Antibody Fv mutations against a cytochrome c, trial by trial

Target, cytochrome c from Ottowia sp. (possibly one domain of it): MSARRIRVAHGALWLAAATACAGALAQEPDFAAPGKKLFVEGVPGQVNCALCHVLEHAGSQGPVGPNLNELGPDEERVRKAVRNGIGPMPAFSWLSDDQVTLLARYVAWASKPR
Starting antibody Fv, heavy chain (HC) and light chain (LC): VH: DVQLQESGPSLVKPSQTLSLTCSVTGDSIEKGVWSWIRKFPGNRLEYMGFVMPGDYTGYNPSLKSRISITRDTSKNQYYLDLNSVTTEDTATYYCANVKLDYWGQGTLVTVSA VL: DIVLTQSPATLSVTPGNSVSLSCRASQSVYSSVHWYQQKSHESPRLLIKYASKLESGIPSRFSGSGSGTDFTLSINSVETEDFGMYFCQQSHEQPHTFGGGTKLEIK

In silico complex, binder last:
């Protein structure tokens, strides 16, 4: 059996591009794009969030940790988990305070129902 | 296409360390999360653990004192070491990516005196 | 650990008929259940991810449904190549766990 897996590049295609109808909501908070980038790419040589978590806005399907859309964490919960780690999730000690805040804002916003 | 292949001994004596290698081709292991799973006689599957970038690991608590999963990105290989084996560790061992959509062919390891 | 209970243990079916296989979790796993087929002397093959998402290359006669604690794998018009073992697996909580399997065999 082939173990083939087609990699889908996480696109630059935002939700609004496919739905350019009257009343389309293309506007996202200013932290959304940089937050998504940090979530998906992380820092070179280190684990990133997308490897382990589902977050629909980010297009991630990582199955190691909880699905963040189902968990719906607030900013403080995200900040604590990223700073301190939890279970097999390591502490992300290589991230700056600003990067941790960016992730916390992005994840809390992106995990909520639309 | 990504392919995984297990290698190592098919017979290990009790109290020894079971050591297996997973060789990965078709992609680099450096940025991924890679797993070991085993299947006991009687078709019971057990998720053993994983290794991820930064060499962080997560292990099944039932194995935590005995298991080590490591990797060598220069060889594009990752490894299972299971210490102090008993006959209850007889199983077919699989390597797989963390999504479990790519699996090795499996290798039967028998633990017997 | 989250226990996944699969039923029935064995399901006999005539090719062409449809079947459903059950997987029940001991606590909610939301949609984090995946289905695998394993034929004799082969490695498991992913069929369905996240309860209902068909894996690329898997025939459309396979489908999955459910959320929370109750999950179903359905096979419409079973073909002879479909006989084998079927396992569910949860990825909601570590350690990830598998069900005990359902053997699908020819009637």
């Amino acid at each position: 059996m082939s173990a083939r897996r087609i990699r889908v590049a996480h696109g630059a295609l935002w939700l609004a591009a496919a739905t350019a109808c009257a009343g389309a909501l293309a506007q996202e908070p200013d932290f959304a794009a940089p937050g998504k980038k940090l979530f998906v790419e992380g820092v070179p040589g280190q684990v990133n969030c997308a490897l382990c978590h589902v977050l629909e806005h980010a297009g991630s399907q990582g199955p190691v940790g909880p699905n963040l859309n189902e968990l719906g964490p607030d900013e403080e919960r995200v900040r604590k988990a990223v700073r301190n780690g939890i279970g097999p999730m390591p502490a992300f000690s290589w991230l700056s305070d600003d990067q941790v805040t960016l992730l916390a804002r992005y994840v809390a916003w992106a995990s909520k129902p639309r | 296409d990504v392919q995984l292949q297990e290698s190592g001994p098919s017979l290990v004596k009790p109290s020894q360390t079971l050591s297996l290698t997973c060789s990965v081709t078709g992609d680099s292991i450096e940025k991924g999360v890679w797993s070991w799973i085993r299947k006991f006689p009687g078709n019971r599957l057990e998720y053993m653990g994983f290794v991820m970038p930064g060499d962080y690991t997560g292990y099944n608590p039932s194995l935590k004192s005995r298991i080590s999963i490591t990797r060598d990105t220069s060889k594009n290989q990752y490894y299972l070491d299971l210490n102090s084996v008993t006959t209850e560790d007889t199983a077919t061992y699989y390597c797989a990516n963390v999504k479990l959509d790519y699996w090795g062919q499996g290798t039967l390891v028998t633990v017997s005196a | 650990d989250i226990v996944l209970t699969q039923s029935p243990a064995t399901l006999s079916v005539t090719p062409g008929n449809s079947v459903s296989l059950s997987c029940r979790a001991s606590q909610s796993v939301y949609s984090s259940v995946h289905w695998y087929q394993q034929k004799s002397h082969e490695s498991p093959r992913l069929l369905i991810k996240y309860a209902s998402k068909l894996e690329s290359g898997i025939p459309s006669r396979f489908s999955g449904s459910g959320s929370g604690t109750d999950f179903t794998l359905s096979i419409n018009s079973v073909e002879t190549e479909d006989f084998g073992m079927y396992f569910c697996q949860q990825s909601h909580e570590q350690p990830h766990t598998f069900g005990g399997g359902t053997k699908l065999e020819i009637k």

Cytochrome c is a small heme protein that carries electrons. The antibody's residues carry an HC or LC label and are numbered sequentially along each chain; unlabelled residues belong to the target. No binding was ever measured here: the structures and the effects of the mutations alike come from a structure prediction model.

The modelled site is mostly nonpolar, built around V47, L51, C52, V54, P63, V64, P88, P90 and W94, with exposed backbone at several points and an acidic residue, E70, at one edge. In the starting design, HC F50 packed on V64, HC M52 and P53 covered V47, L51 and C52, and HC Y56 lay on P90 and W94. HC V98 and K99 met P63. From the light chain, Y30 packed on E70, Y50 reached V54 and the backbone of Q61, and Q94 and H96 hydrogen-bonded to the backbones of V64 and P63. Each trial below was compared with the baseline, meaning the best design up to that point.

1. The first trial combined HC D27K + V98I + Y102D with LC S91D. Predicted affinity fell sharply, and the baseline stayed as it was. HC V98 had packed on P63 and V64, and LC S91 had lain loosely against P63 and G65, while HC D27 and Y102 had no steady contact with the target. The model could not place the variant with confidence, so there are no new contacts to read, and nothing shows which of the four mutations did the damage.

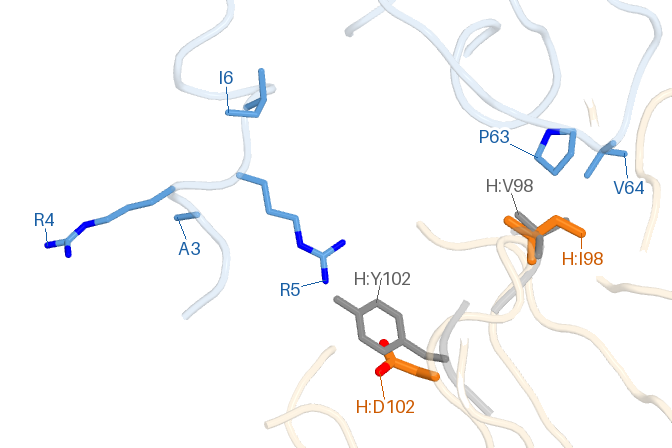
Close-up of HC V98I and Y102D near target residues P63 and V64, with the old side chains in gray, the new ones in orange and the target's residues in blue. Only one of the repeated predictions is pictured each time, with dashes for its possible hydrogen bonds; the description keeps to bonds found in a majority of the models.

2. Next came HC F50W + P53M with LC S91R. Predicted affinity was essentially unchanged, and the mutations were not kept. HC W50 held V64 and added P88. HC M53 packed on G45, where P53 had packed on V47 and L51, and LC R91 made only light contact with P63. The wider reach of the tryptophan may have been offset by the contacts lost at HC 53.

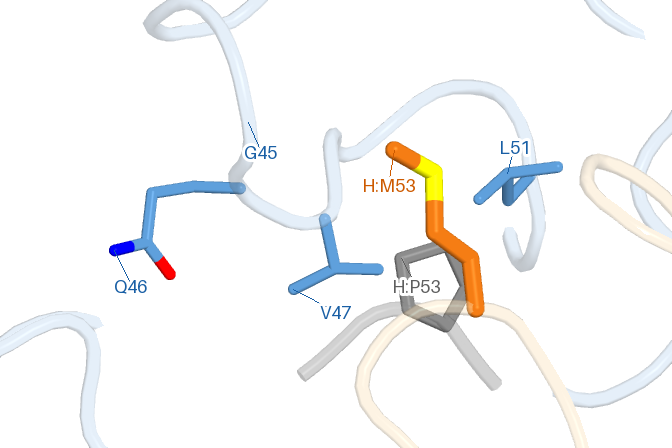
Close-up of HC P53M with target residues G45, Q46, V47 and L51.

3. This trial made HC G58D + K99H and LC S91R + Q94L. Predicted affinity rose, and all four mutations entered the baseline. HC H99 packed on Q61 as well as P63, which K99 had touched alone. LC R91 packed on P63 and hydrogen-bonded to its backbone. LC L94 gave up Q94's hydrogen bond to the backbone of V64 but packed on P88, a plausible trade because leucine is nonpolar, like the proline it met. HC D58 stayed at the margin of P88. Elsewhere, HC P53 gained Q46, HC G54 formed a backbone-to-backbone hydrogen bond with G45, and LC S31 hydrogen-bonded to E70. LC H96 dropped its bond to the backbone of P63, and in this baseline it bonded to that of V64.

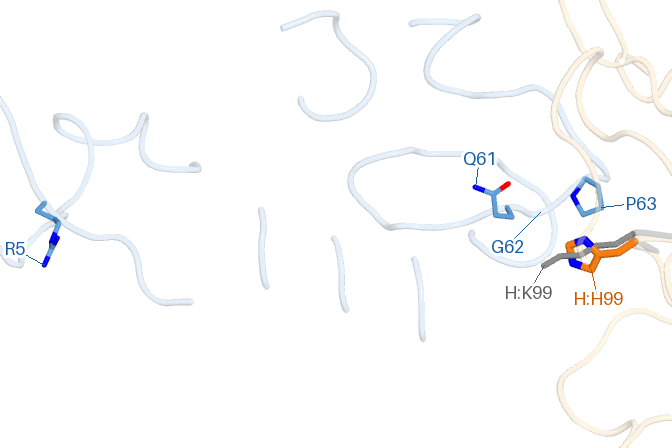
Close-up of HC K99H with target residues Q61, G62 and P63.

4. HC K31L was paired with LC H96P. Predicted affinity dropped a long way, so neither was kept. HC 31 grazed L51 with either side chain. LC H96 had packed on V64 and hydrogen-bonded to its backbone, and P96 had no steady contact. LC L94 picked up V64, while HC P53 let go of Q46. Proline's side chain cannot hydrogen-bond, which probably contributed, although the pair was never separated.

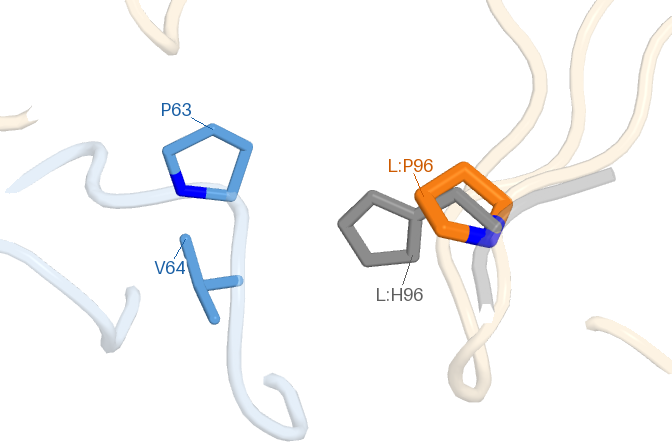
Close-up of LC H96P with target residues P63 and V64.

5. Four heavy-chain mutations were tried together: F50Q + M52I + Y56L + D58N. The result was a large fall in predicted affinity, and the baseline held. Before the change, F50 packed on V64, M52 on V47 and C52, and Y56 on P90 with a hydrogen bond to the backbone of P88; D58 only skirted P88. No reliable placement came out for the variant. Polar glutamine is a poor match for nonpolar V64, which may be part of the reason, but the other three cannot be excluded.

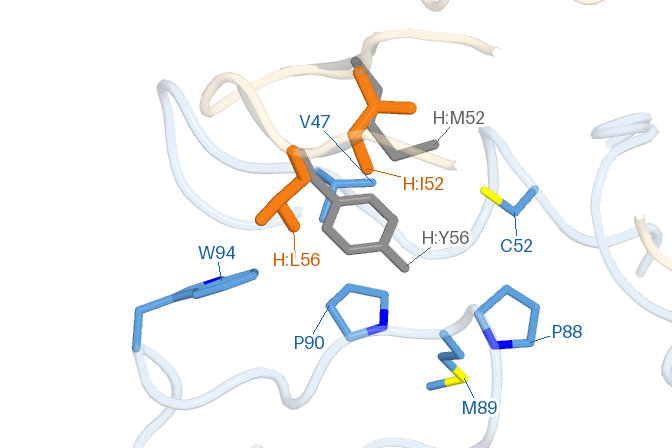
Close-up of HC Y56L and M52I, with the variant laid onto the earlier design's pose, near target residues V47, C52, P88, P90 and W94.

6. HC Y56F was combined with LC Y50T + L94V + H96V. Predicted affinity again fell heavily, and nothing was carried forward. The baseline had HC Y56 on P90 and bonded to the backbone of P88, LC Y50 on V54 and bonded to the backbone of Q61, LC L94 on P88, and LC H96 packed on V64 and bonded to its backbone. The variant's position was too uncertain to interpret. Phenylalanine and valine side chains cannot hydrogen-bond, so the losses at HC 56 and LC 96 may have added up.

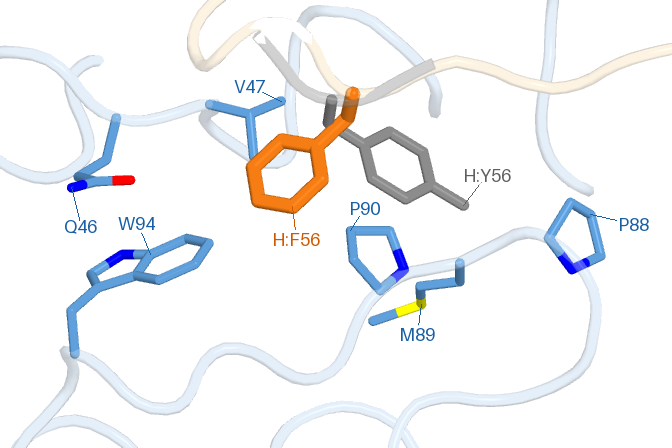
Close-up of HC Y56F with target residues V47, P88, P90 and W94.

7. Here HC F50W + D58R met LC S31Y + L94I. Predicted affinity fell, and the baseline was retained. HC W50 still packed on V64, and R58 packed on P88 where D58 had only brushed it. Against that, LC Y31 lost S31's hydrogen bond to E70, and I94 left P88 for a light contact with V64. HC V98 also lost V64, and LC R91 and H96 lost their bonds to the backbones of P63 and V64. The new packing probably did not repay the lost hydrogen bonds.

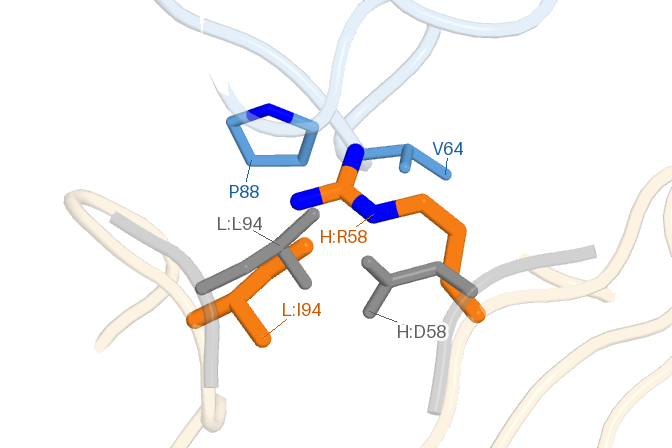
Close-up of HC D58R and LC L94I with target residues V64 and P88.

8. HC M52V + Y56F was the next pair. It lowered predicted affinity and was dropped. V52 kept V47 but lost C52, and F56 kept P90 but lost the hydrogen bond to the backbone of P88. LC H96 gained a bond to the backbone of P63, while HC V98 lost V64, LC S31 lost E70, and LC R91 lost its bond to the backbone of P63. Valine is shorter than methionine and phenylalanine lacks tyrosine's hydroxyl, so both changes may have cost something.

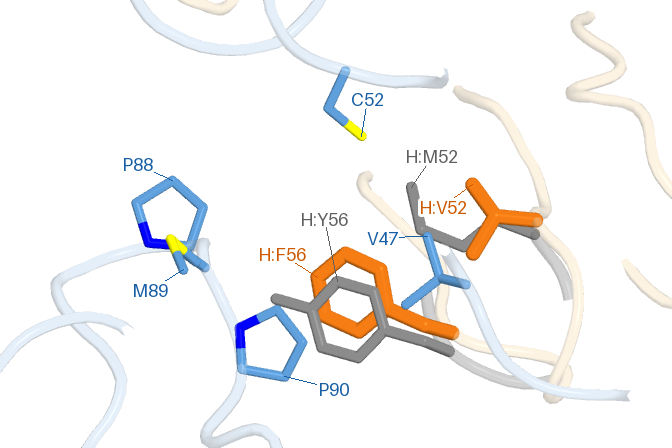
Close-up of HC Y56F and M52V with target residues V47, C52, P88 and P90.

9. This set was HC F50V + Y56T + V98Y with LC H96E. Predicted affinity collapsed, leaving the baseline in place. All four positions had been in contact: HC F50 on V64, Y56 on P90 and the backbone of P88, V98 on P63 and V64, and LC H96 on V64 and its backbone. The model gave no dependable arrangement for the variant. A negatively charged glutamate against nonpolar V64 is one likely problem among several.

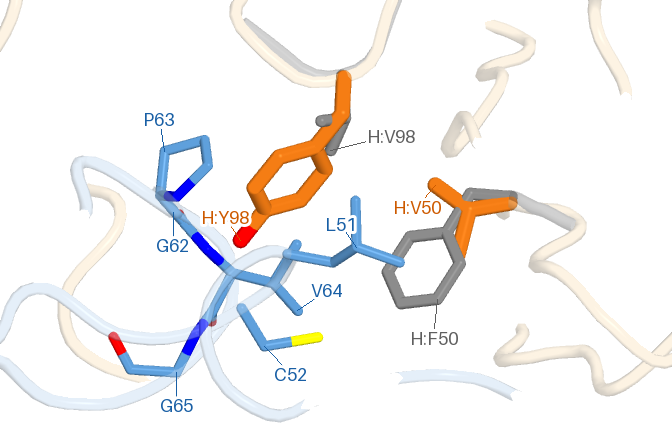
Close-up of HC V98Y and F50V, with the variant laid onto the earlier design's pose, near target residues L51, C52, P63 and V64.

10. HC F50W + G54N + V98G were tested as a set. Predicted affinity rose, and the three joined the baseline. W50 packed on P88 in addition to V64, and N54 replaced G54's backbone bond to G45 with a side-chain hydrogen bond to Q46. G98 kept only a light touch on P63, losing V98's packing there and on V64. M52 gained L51. There were costs too: HC P53 lost Q46, LC S31 lost E70, and LC Y50 lost the backbone of Q61. Tryptophan's larger aromatic surface may have helped, though F50W had brought no rise in trials 2 and 7.

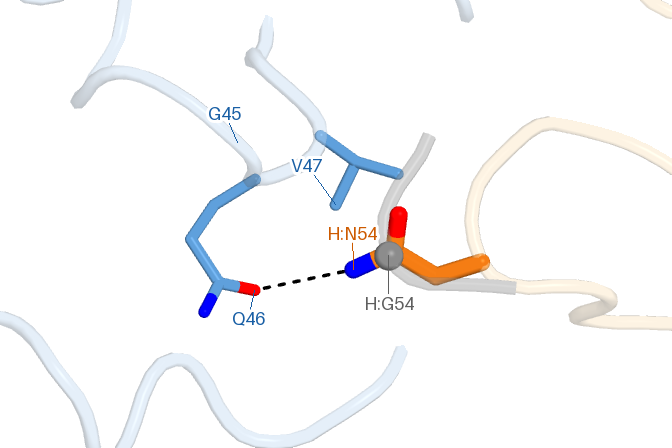
Close-up of HC G54N with target residues G45, Q46 and V47.

11. HC Y56K was made with LC Y30F. Predicted affinity fell, and both were set aside. In this baseline HC Y56 packed on V47 and P90, whereas K56 had no steady contact. LC F30 stayed packed on E70 as Y30 had. A charged lysine is a poor partner for a valine and a proline, so HC 56 is the likelier source of the loss.

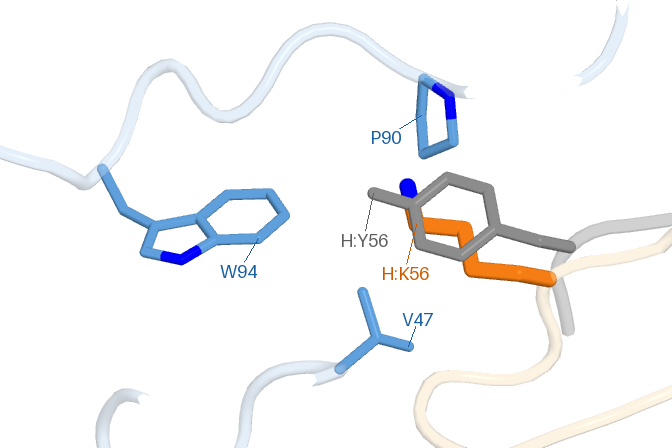
Close-up of HC Y56K with target residues V47, P90 and W94.

12. HC P53M returned, now with LC K53R. Predicted affinity went up, and both were carried forward. HC P53 had packed only on L51; M53 packed on G45, Q46, V47 and L51. LC 53 had no steady contact before or after. HC V33 moved from L51 to P63. Methionine's longer nonpolar side chain probably accounts for the wider coverage, though the pair was not split.

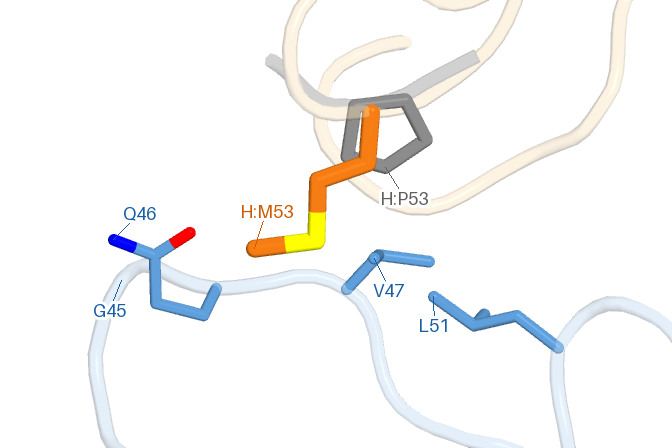
Close-up of HC P53M with target residues G45, Q46, V47 and L51.

13. HC Y56I + T57K followed. Predicted affinity rose again, and both became part of the baseline. I56 packed on V47 and P90 just as Y56 had, and K57, like T57, lay lightly against P88. N54 exchanged a bond to the backbone of G45 for one to Q46, while M53 lost G45 and L51. Isoleucine is nonpolar, like the two residues it covered, which may suit the spot, but the contacts do not show how much K57 contributed.

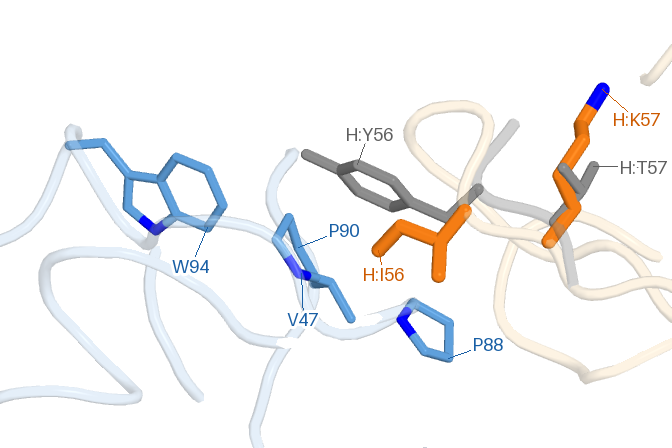
Close-up of HC Y56I and T57K with target residues V47, P88, P90 and W94.

14. HC V33I was tried with LC R91Y. Predicted affinity declined, and the baseline was unchanged. HC 33 packed on P63 and V64 with either residue, and LC 91 stayed at the fringe of P63. The contacts offer no explanation for the drop.

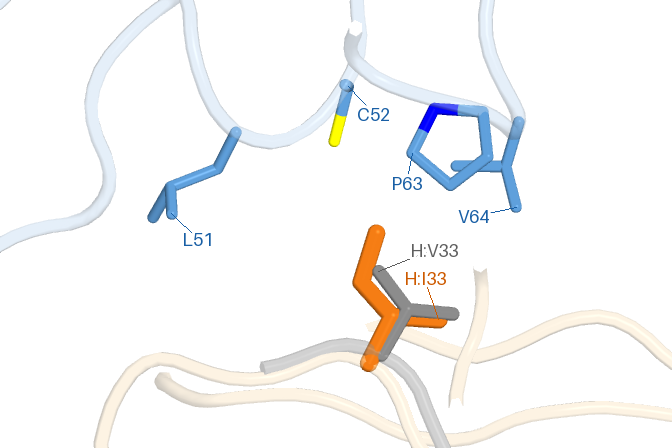
Close-up of HC V33I with target residues L51, C52, P63 and V64.

15. HC N54R was joined by LC S31D + R91K. Predicted affinity fell, and none of the three was kept. HC N54 had hydrogen-bonded to Q46 and to the backbone of V47; R54 bonded to the backbone of G45 instead. LC D31 sat close to E70, and LC K91 touched P63 as lightly as R91 had. Repulsion between the two negative charges, D31 and E70, probably contributed.

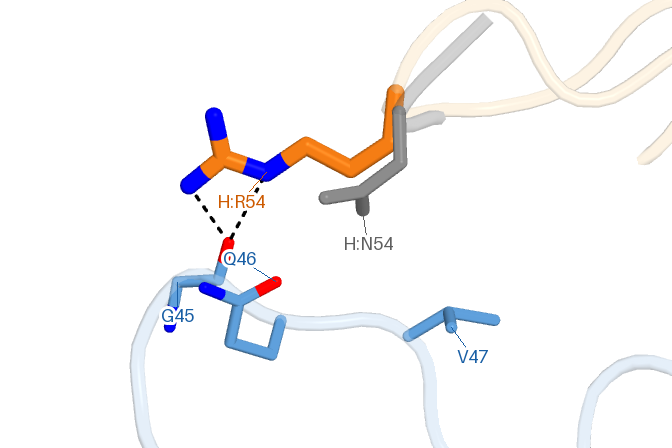
Close-up of HC N54R with target residues G45, Q46 and V47.

16. HC M53I and LC H96M came together. They reduced predicted affinity, so the baseline stood. I53 kept V47 but lost Q46, and M96 only skimmed P63 and V64 where H96 had packed on V64. LC R91 gained a hydrogen bond to the backbone of P63, which did not make up the difference. Isoleucine is shorter than methionine, which may explain the lost reach at HC 53.

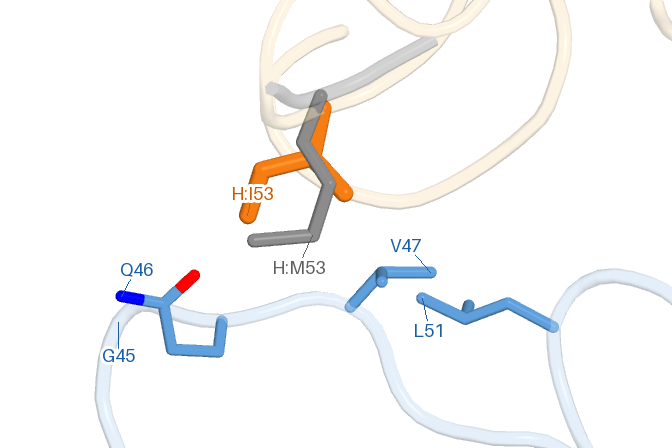
Close-up of HC M53I with target residues Q46, V47 and L51.

17. HC V33Y + W50H were combined with LC V29T. Predicted affinity fell steeply, and the baseline was kept. V33 had packed on P63 and V64, W50 on V64 and P88, and LC V29 had lain near E70. The variant could not be positioned with any confidence. Histidine is smaller and more polar than tryptophan, so it probably covers V64 and P88 less well, but V33Y could equally be at fault.

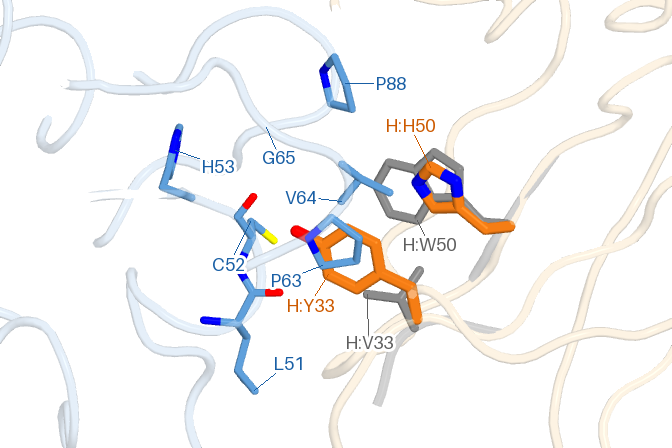
Close-up of HC V33Y and W50H, with the variant laid onto the earlier design's pose, near target residues L51, C52, P63, V64 and P88.

18. HC G98T was paired with LC R91N. Predicted affinity fell by a wide margin, and neither mutation was adopted. T98 packed on P63, which G98 had barely met, and N91 hydrogen-bonded to the backbone of P63. HC V33, however, lost P63. The two local gains do not explain so large a fall; the bulkier threonine may have disturbed its surroundings.

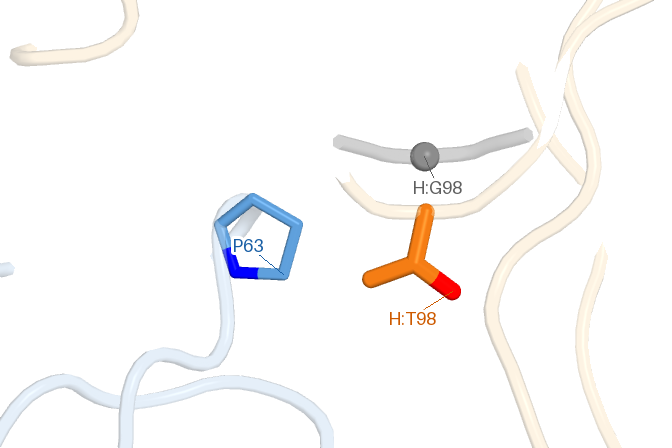
Close-up of HC G98T with target residue P63.

The overall best was the design from trial 13, with predicted affinity far above the start. It carried HC F50W + P53M + G54N + Y56I + T57K + G58D + V98G + K99H and LC K53R + S91R + Q94L.

Final antibody Fv: VH: DVQLQESGPSLVKPSQTLSLTCSVTGDSIEKGVWSWIRKFPGNRLEYMGWVMMNDIKDYNPSLKSRISITRDTSKNQYYLDLNSVTTEDTATYYCANGHLDYWGQGTLVTVSA VL: DIVLTQSPATLSVTPGNSVSLSCRASQSVYSSVHWYQQKSHESPRLLIKYASRLESGIPSRFSGSGSGTDFTLSINSVETEDFGMYFCQQRHELPHTFGGGTKLEIK

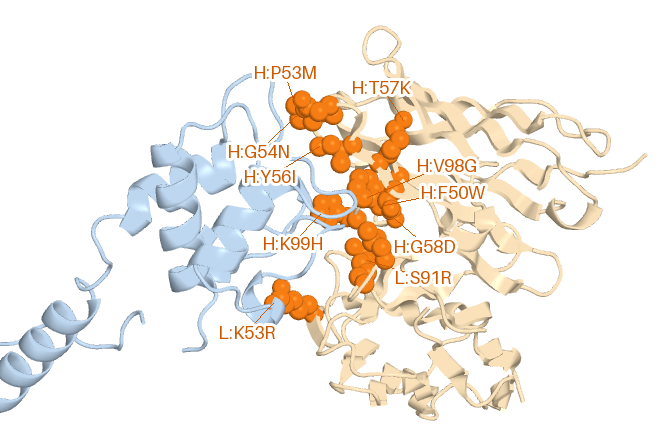
The whole final complex, with the target in pale blue, the binder in pale orange and the side chains that differ from the start as orange spheres.

What the predictions favor against this target is a nonpolar heavy-chain surface, with polar contacts at its edges. HC 50 carries much of it: tryptophan packs on V64 and P88, and the sets containing glutamine, valine or histidine there all fell far. HC M52 covers L51 and C52, and HC M53 covers Q46 and V47; shorter valine or isoleucine at either position came with losses. HC 56 wants a nonpolar side chain against V47 and P90. Isoleucine served, while lysine lost the contact. HC V33 is best left alone, since both isoleucine and tyrosine accompanied declines.

Polar groups work where they have a partner. HC N54 hydrogen-bonds to Q46 and the backbone of V47, and HC H99 packs on Q61 and P63. LC H96 packs on V64, and proline, valine, glutamate and methionine there all came with falls, though never alone. Around E70, LC Y30 packs while LC S32 and H92 hydrogen-bond, so added negative charge nearby is best avoided. HC 98 favors glycine over the larger residues tried, for reasons the contacts leave unclear. Most mutations were tested in groups, so these preferences are computed leads, and whether the final design truly binds is unknown.